# A nanobody interface on a MafI family immunity protein

The nanobody covers a largely helical surface of a MafI family immunity protein, where the start of the chain lies alongside a later helical segment. Aromatic and aliphatic side chains share this surface with several charged residues.

Target sequence: MERYVYLRSLITALLEDSPLTREEVIEDVRHLMSVGEEELAFYTMCSWLYEDALSITSSYYKRLVFAADELGTPESIRKLDELIEG

Starting nanobody: DVQLVESGGGLVQAGGSLRLSCAASGFTLDSDVMYWGRQAPGKGREWVSFIIVEFEIIAYASSVKGRFTISRDNAKNTLYLQMNNLKPEDTALYYCAKMKSFRRGLGPDSWGQGTQVTVSS

Residues are numbered sequentially along each chain, without an antibody numbering scheme. All structures and effects on binding are computed rather than measured.

At the start, binder CDR2 residues Phe50, Ile52, Phe55, Ile57 and Ala59 together cover target Met1, Tyr6, Ser9, Leu10, Arg63 and Phe66. From the framework, Trp47 rests against target Met1, Val5 and Ser9, and Lys65 forms a salt bridge with target Glu16. Each round makes one replacement in the best design so far.

## CDR2 against the target helices

Round 1 makes I52W, replacing a binder isoleucine that lies against target Tyr6 and Phe66. The change is predicted to weaken binding. The variant cannot be placed reliably on the target, but tryptophan may be too bulky to fit beside these rings.

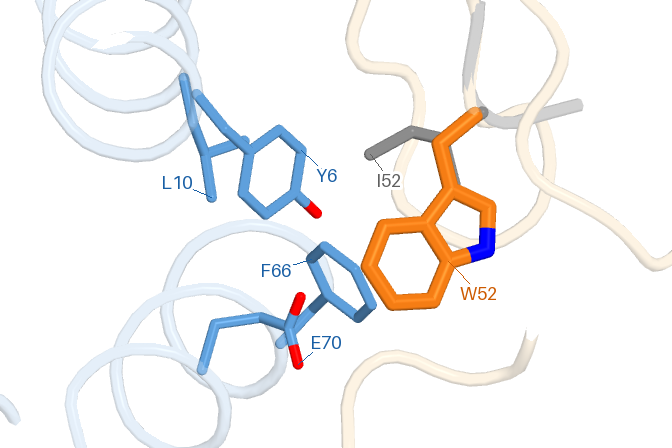
I52W laid onto the earlier pose, with the old side chain in gray, the new one in orange and target Tyr6, Leu10, Phe66 and Glu70 in blue. Each close-up shows one of several predicted models, with close polar atoms joined by dashes; the text follows the consensus of the predictions, so the two can differ.

Binder Phe50 contacts target Met1, Tyr6, Ser9 and Leu10, and round 2 tests F50H. The modelled interaction gets weaker, and the new contacts are uncertain. Histidine retains a ring, but a smaller, more polar one that probably suits this mostly nonpolar patch less well.

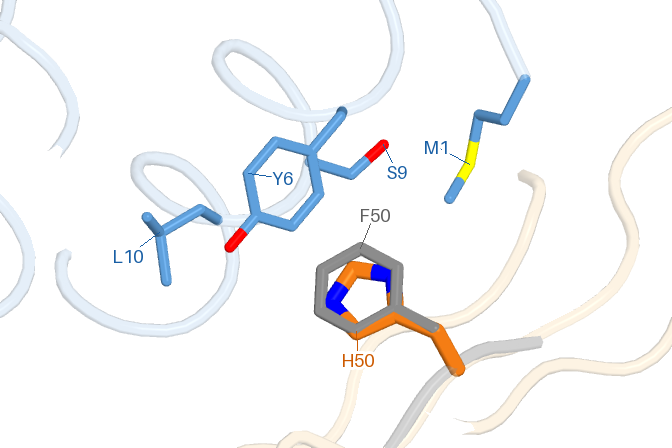
F50H laid onto the earlier pose, with target Met1, Tyr6, Ser9 and Leu10.

In round 3, F50S takes the same ring away from that patch. This is predicted to be deleterious. No dependable pose emerges, though a short serine would presumably leave much of the space empty.

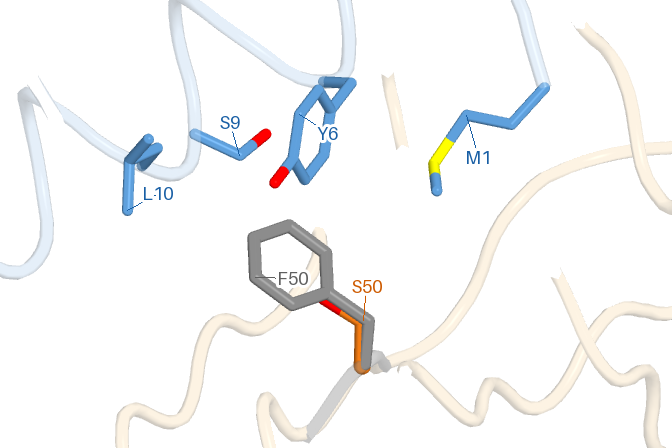
F50S on the earlier pose, beside target Met1, Tyr6, Ser9 and Leu10.

Round 4 offers those target residues an amide instead, through F50N. Predicted binding weakens, and the binder's position is unresolved. Burying asparagine is likely to be costly unless it finds hydrogen-bond partners.

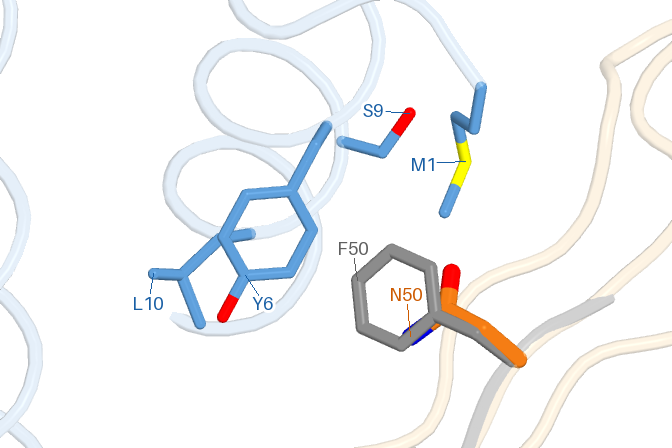
F50N superimposed on the earlier pose, near target Met1, Tyr6, Ser9 and Leu10.

F50P, in round 5, exchanges the same aromatic contact for proline. It is predicted to be deleterious and yields no trustworthy arrangement. Proline lacks both the reach of phenylalanine and a backbone amide hydrogen, so it may disturb the strand as well as the packing.

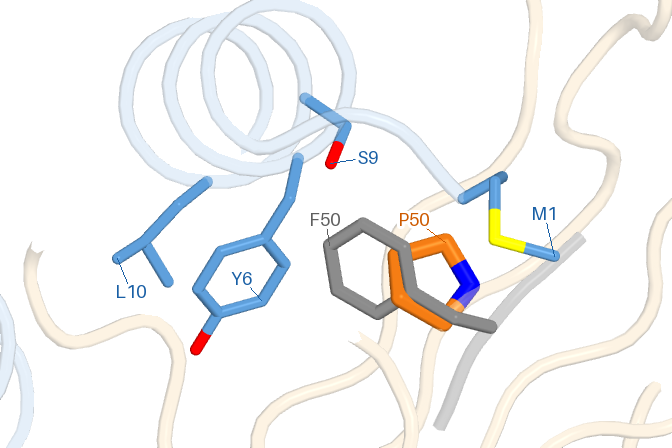
F50P with target Met1, Tyr6, Ser9 and Leu10.

Round 6 applies I52Y to the isoleucine beside target Tyr6 and Phe66. The modelled interaction weakens, with no settled geometry. Tyrosine and tryptophan together suggest that this position has little room for a large ring. The starting nanobody remains the best design so far.

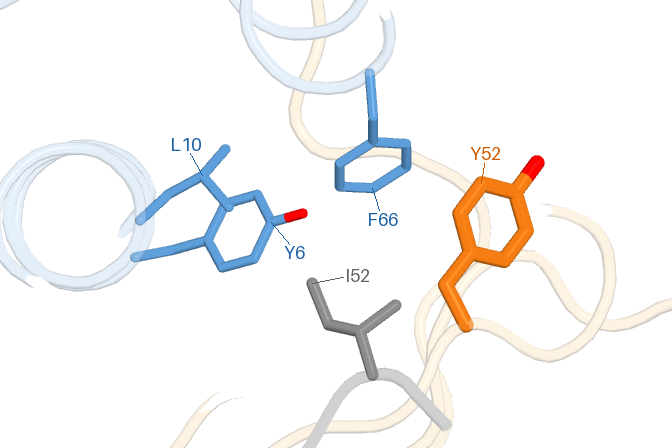
I52Y with target Tyr6, Leu10 and Phe66.

## The CDR2 turn and the edge of CDR3

Binder Glu56 only grazes target Arg63, and round 7 reverses its charge with E56R. The replacement is predicted to weaken binding. Its contacts cannot be established, but repulsion between the two arginines is a plausible cause.

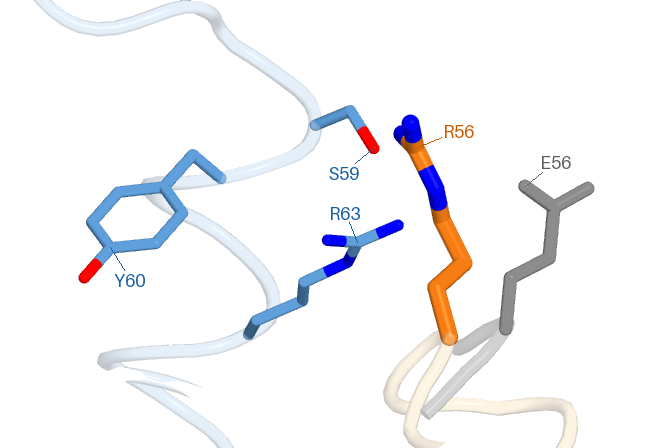
E56R laid onto the earlier pose, with target Ser59, Tyr60 and Arg63.

Round 8, E56D, keeps the negative charge near target Arg63 on a shorter side chain. The predicted effect is deleterious, and the placement is uncertain. Charge alone therefore cannot explain this position, and the length or backbone preferences of glutamate may also matter.

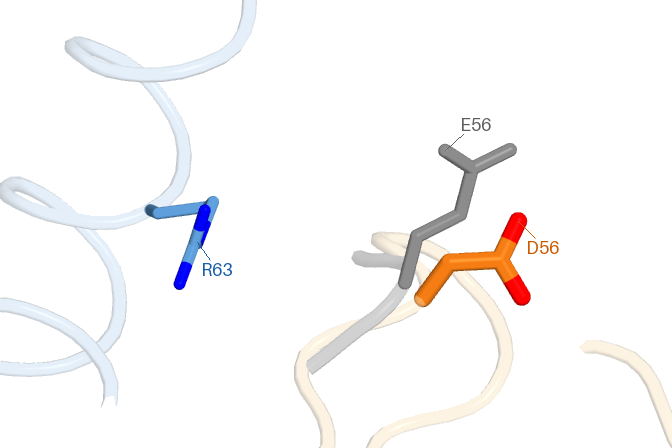
E56D with target Arg63.

In round 9, V53I enlarges a binder residue that has no persistent contact with the target. The modelled interaction gets weaker, and no reliable pose results. The contacts do not explain this, although an effect on loop shape is possible.

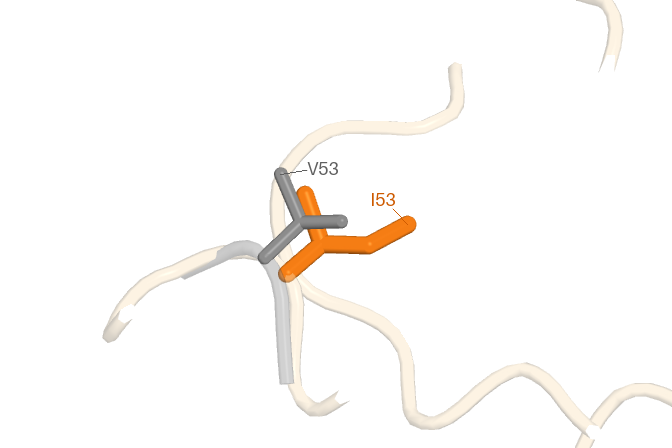
V53I, with no target residue close enough to draw.

Binder Phe55 leans on target Phe66 and makes a backbone hydrogen bond to target Arg63. Round 10 introduces F55N, which is predicted to weaken binding. The complex is poorly defined, but a polar amide is probably an inferior partner for the target's ring.

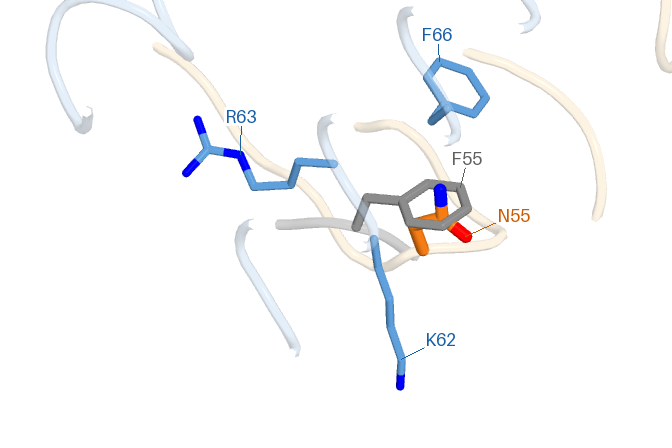
F55N with target Lys62, Arg63 and Phe66.

Round 11 makes F102L in CDR3, where the phenylalanine lightly brushes target Tyr6 and Glu70. This is predicted to be deleterious. Without a dependable structure for the variant, the cause remains open. The starting sequence is still the one carried forward.

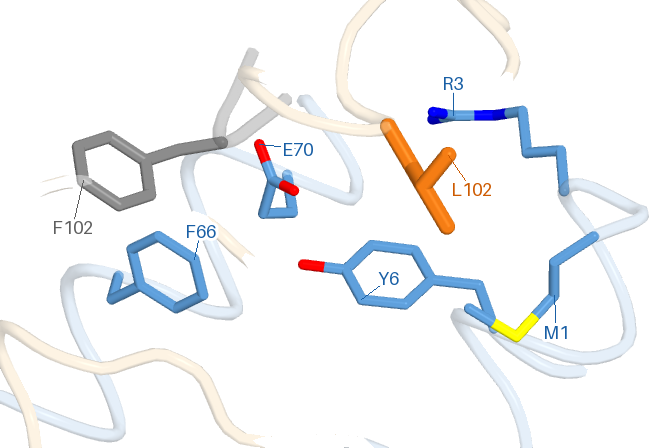
F102L laid onto the earlier pose, with target Met1, Arg3, Tyr6, Phe66 and Glu70.

## Around target Tyr6 and Phe66

Round 12 tests F50L at the binder ring that covers target Met1, Tyr6, Ser9 and Leu10. Binding is predicted to weaken, and the pose is uncertain. Since leucine is also nonpolar, hydrophobicity alone appears insufficient here.

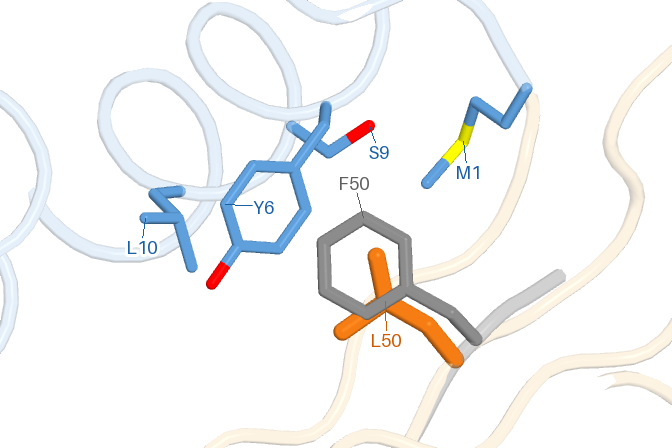
F50L with target Met1, Tyr6, Ser9 and Leu10.

In round 13, F55V replaces the binder residue that contacts target Phe66 and Arg63. The modelled interaction gets much stronger, making this the best design so far. Valine keeps both the packing against target Phe66 and the backbone hydrogen bond to target Arg63, so the contacts alone do not explain the gain. Considered alongside F55N, the result suggests that a compact, nonpolar side chain fits this turn best.

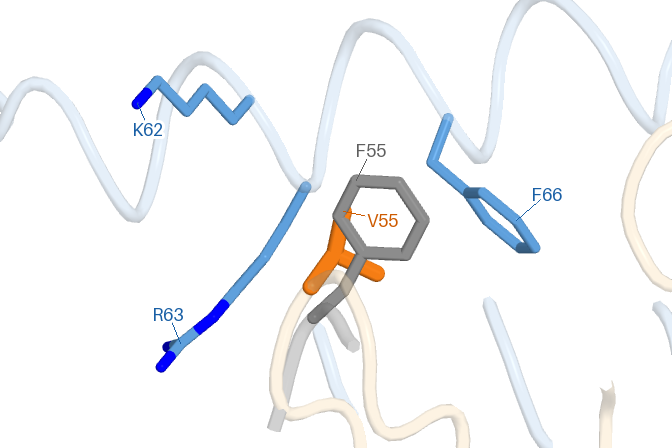
F55V with target Lys62, Arg63 and Phe66.

With binder Val55 in place, round 14 applies F50I to the contact with target Met1, Tyr6, Ser9 and Leu10. It is predicted to be strongly deleterious and is discarded. The new contacts are unclear, but isoleucine, like leucine, probably cannot reproduce the broad, flat face of phenylalanine.

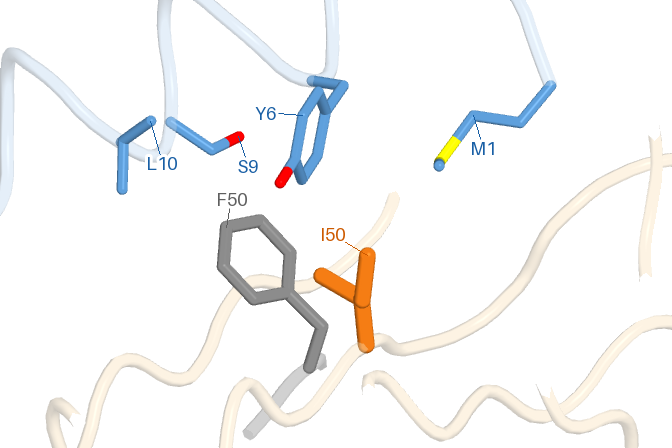
F50I with target Met1, Tyr6, Ser9 and Leu10.

Binder Val33, in CDR1, only just reaches target Tyr6, and round 15 lengthens it with V33I. The replacement is predicted to be beneficial and is retained alongside F55V. Isoleucine now sits against that tyrosine, probably because its extra carbon closes a small gap. The predicted gain comes despite the loss of the backbone hydrogen bond between binder Val55 and target Arg63.

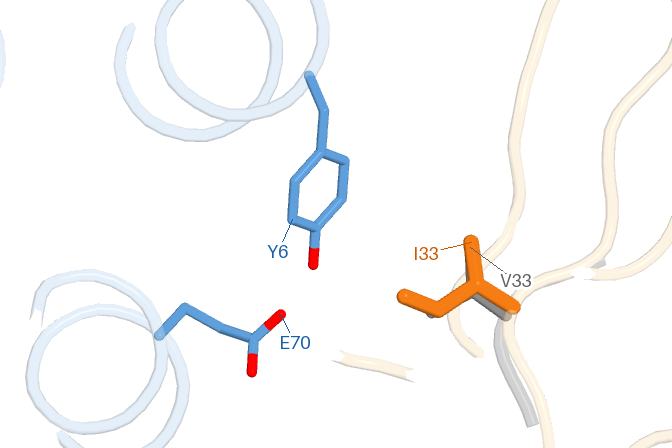
V33I with target Tyr6 and Glu70.

## CDR3 between the target's N-terminus and Glu70

Round 16 makes S101K at a binder serine in marginal contact with target Phe66 and Glu70. The modelled interaction weakens, so serine stays. Lysine forms a salt bridge with target Asp69 and lies against target Glu70. Elsewhere, binder Val55 gains contact with target Arg63 and binder Phe102 with target Glu2, but binder Arg103 loses its backbone hydrogen bond to target Glu70. The new salt bridge may not repay that loss and the cost of restraining a flexible lysine.

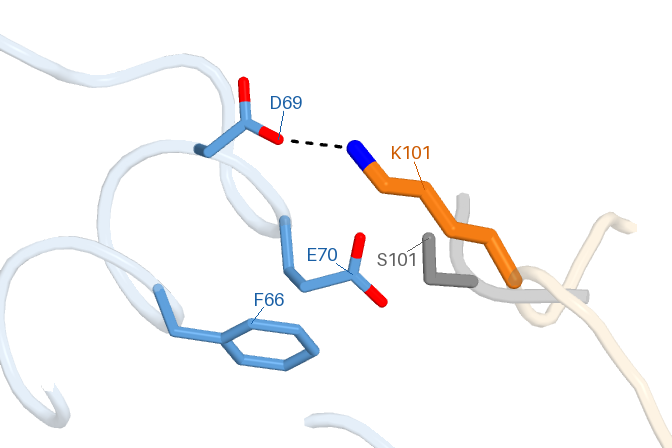
S101K with target Phe66, Asp69 and Glu70.

In the best design so far, binder Phe102 rests on target Arg3 and Tyr6 and makes a backbone hydrogen bond to target Glu70. Round 17 tests F102Q, which is predicted to strengthen binding and is carried forward.

Glutamine itself merely skims target Arg3, but contacts shift around it. Binder Arg104 gains a hydrogen bond between its backbone and that of target Arg3, while binder Val55 regains its hydrogen bond to target Arg63 and also packs against that residue. Binder Ile33 and Ile52 lose their packing with target Tyr6, as does binder Met99 with target Met1. A polar residue may let CDR3 settle differently, which leucine perhaps could not, although F102L was tested in an earlier background.

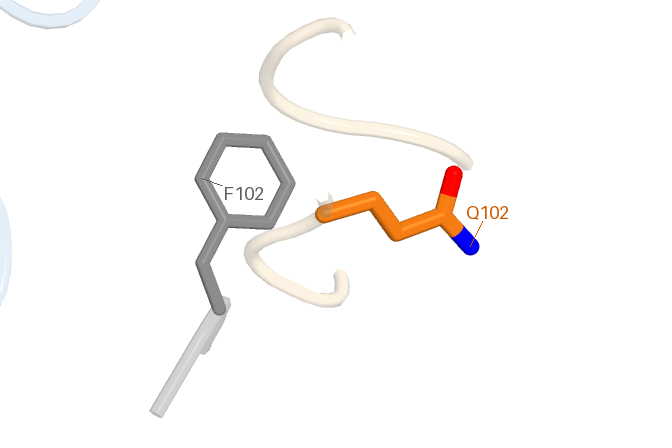
F102Q with the old binder laid onto the new pose and no target residue close enough to draw.

Round 18 introduces M99L at a binder position that now lacks any lasting target contact. It is predicted to be deleterious, and methionine is kept. Leucine makes no steady contact either, although binder Ile52 recovers its packing with target Tyr6. These contacts do not account for the outcome, which might reflect how methionine supports the loop.

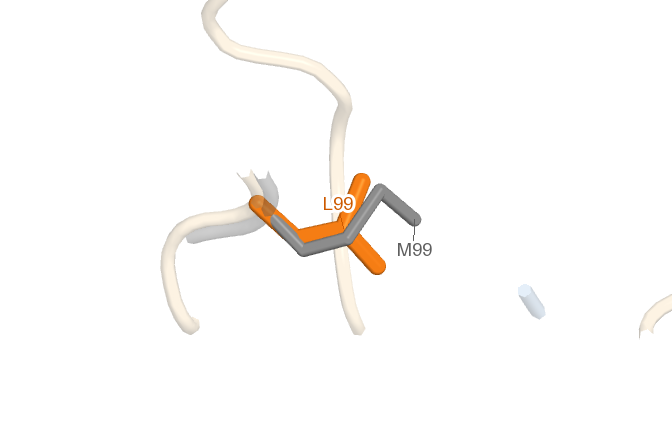
M99L, with no target residue close enough to draw.

## The interface as a whole

The best design overall carries V33I, F55V and F102Q. It is predicted to bind much more strongly than the starting nanobody, and its interface is modelled with confidence.

Final nanobody: DVQLVESGGGLVQAGGSLRLSCAASGFTLDSDIMYWGRQAPGKGREWVSFIIVEVEIIAYASSVKGRFTISRDNAKNTLYLQMNNLKPEDTALYYCAKMKSQRRGLGPDSWGQGTQVTVSS

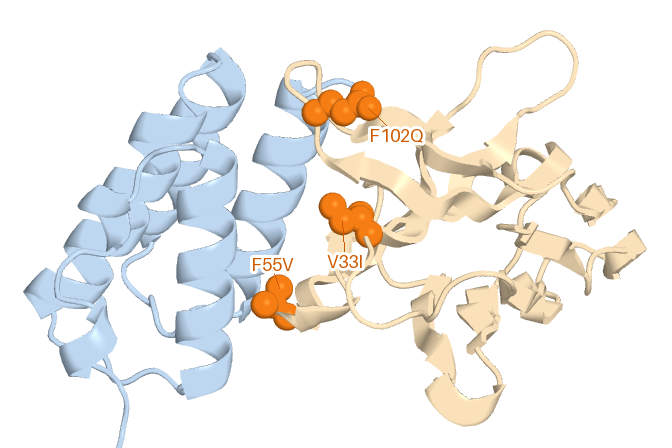
The final complex, with the target in pale blue, the binder in pale orange and the side chains changed by V33I, F55V and F102Q as orange spheres.

The predictions favor a closely fitted nonpolar center. Binder Trp47 and Phe50 cover the region around target Met1 and Ser9, while binder Ile52, Val55 and Ile57 gather on target Phe66, with Ile57 also reaching target Leu10, Leu14 and Arg63. Among the binder residues tested, the preferred ones are phenylalanine at 50, isoleucine at 33 and 52, and compact valine at 55.

Around this center, the favored design makes polar contacts. Binder Lys65 pairs with target Glu16, and binder Ser101 hydrogen-bonds to target Glu70. With glutamine at binder position 102, the backbones of binder Arg104 and Leu106 bond to those of target Arg3 and Met1, and the leucine also covers target Met1 and Tyr6. The roles of binder Trp47, Ile57, Lys65, Arg104 and Leu106 rest on modelled contacts alone, since none was replaced.

The predictions argue against losing the phenyl ring at binder position 50, or placing large aromatics at 52, asparagine at 55, lysine at 101 or leucine at 102. They also favor keeping binder Val53, Glu56 and Met99, where even conservative replacements are predicted to weaken binding despite little direct contact with the target.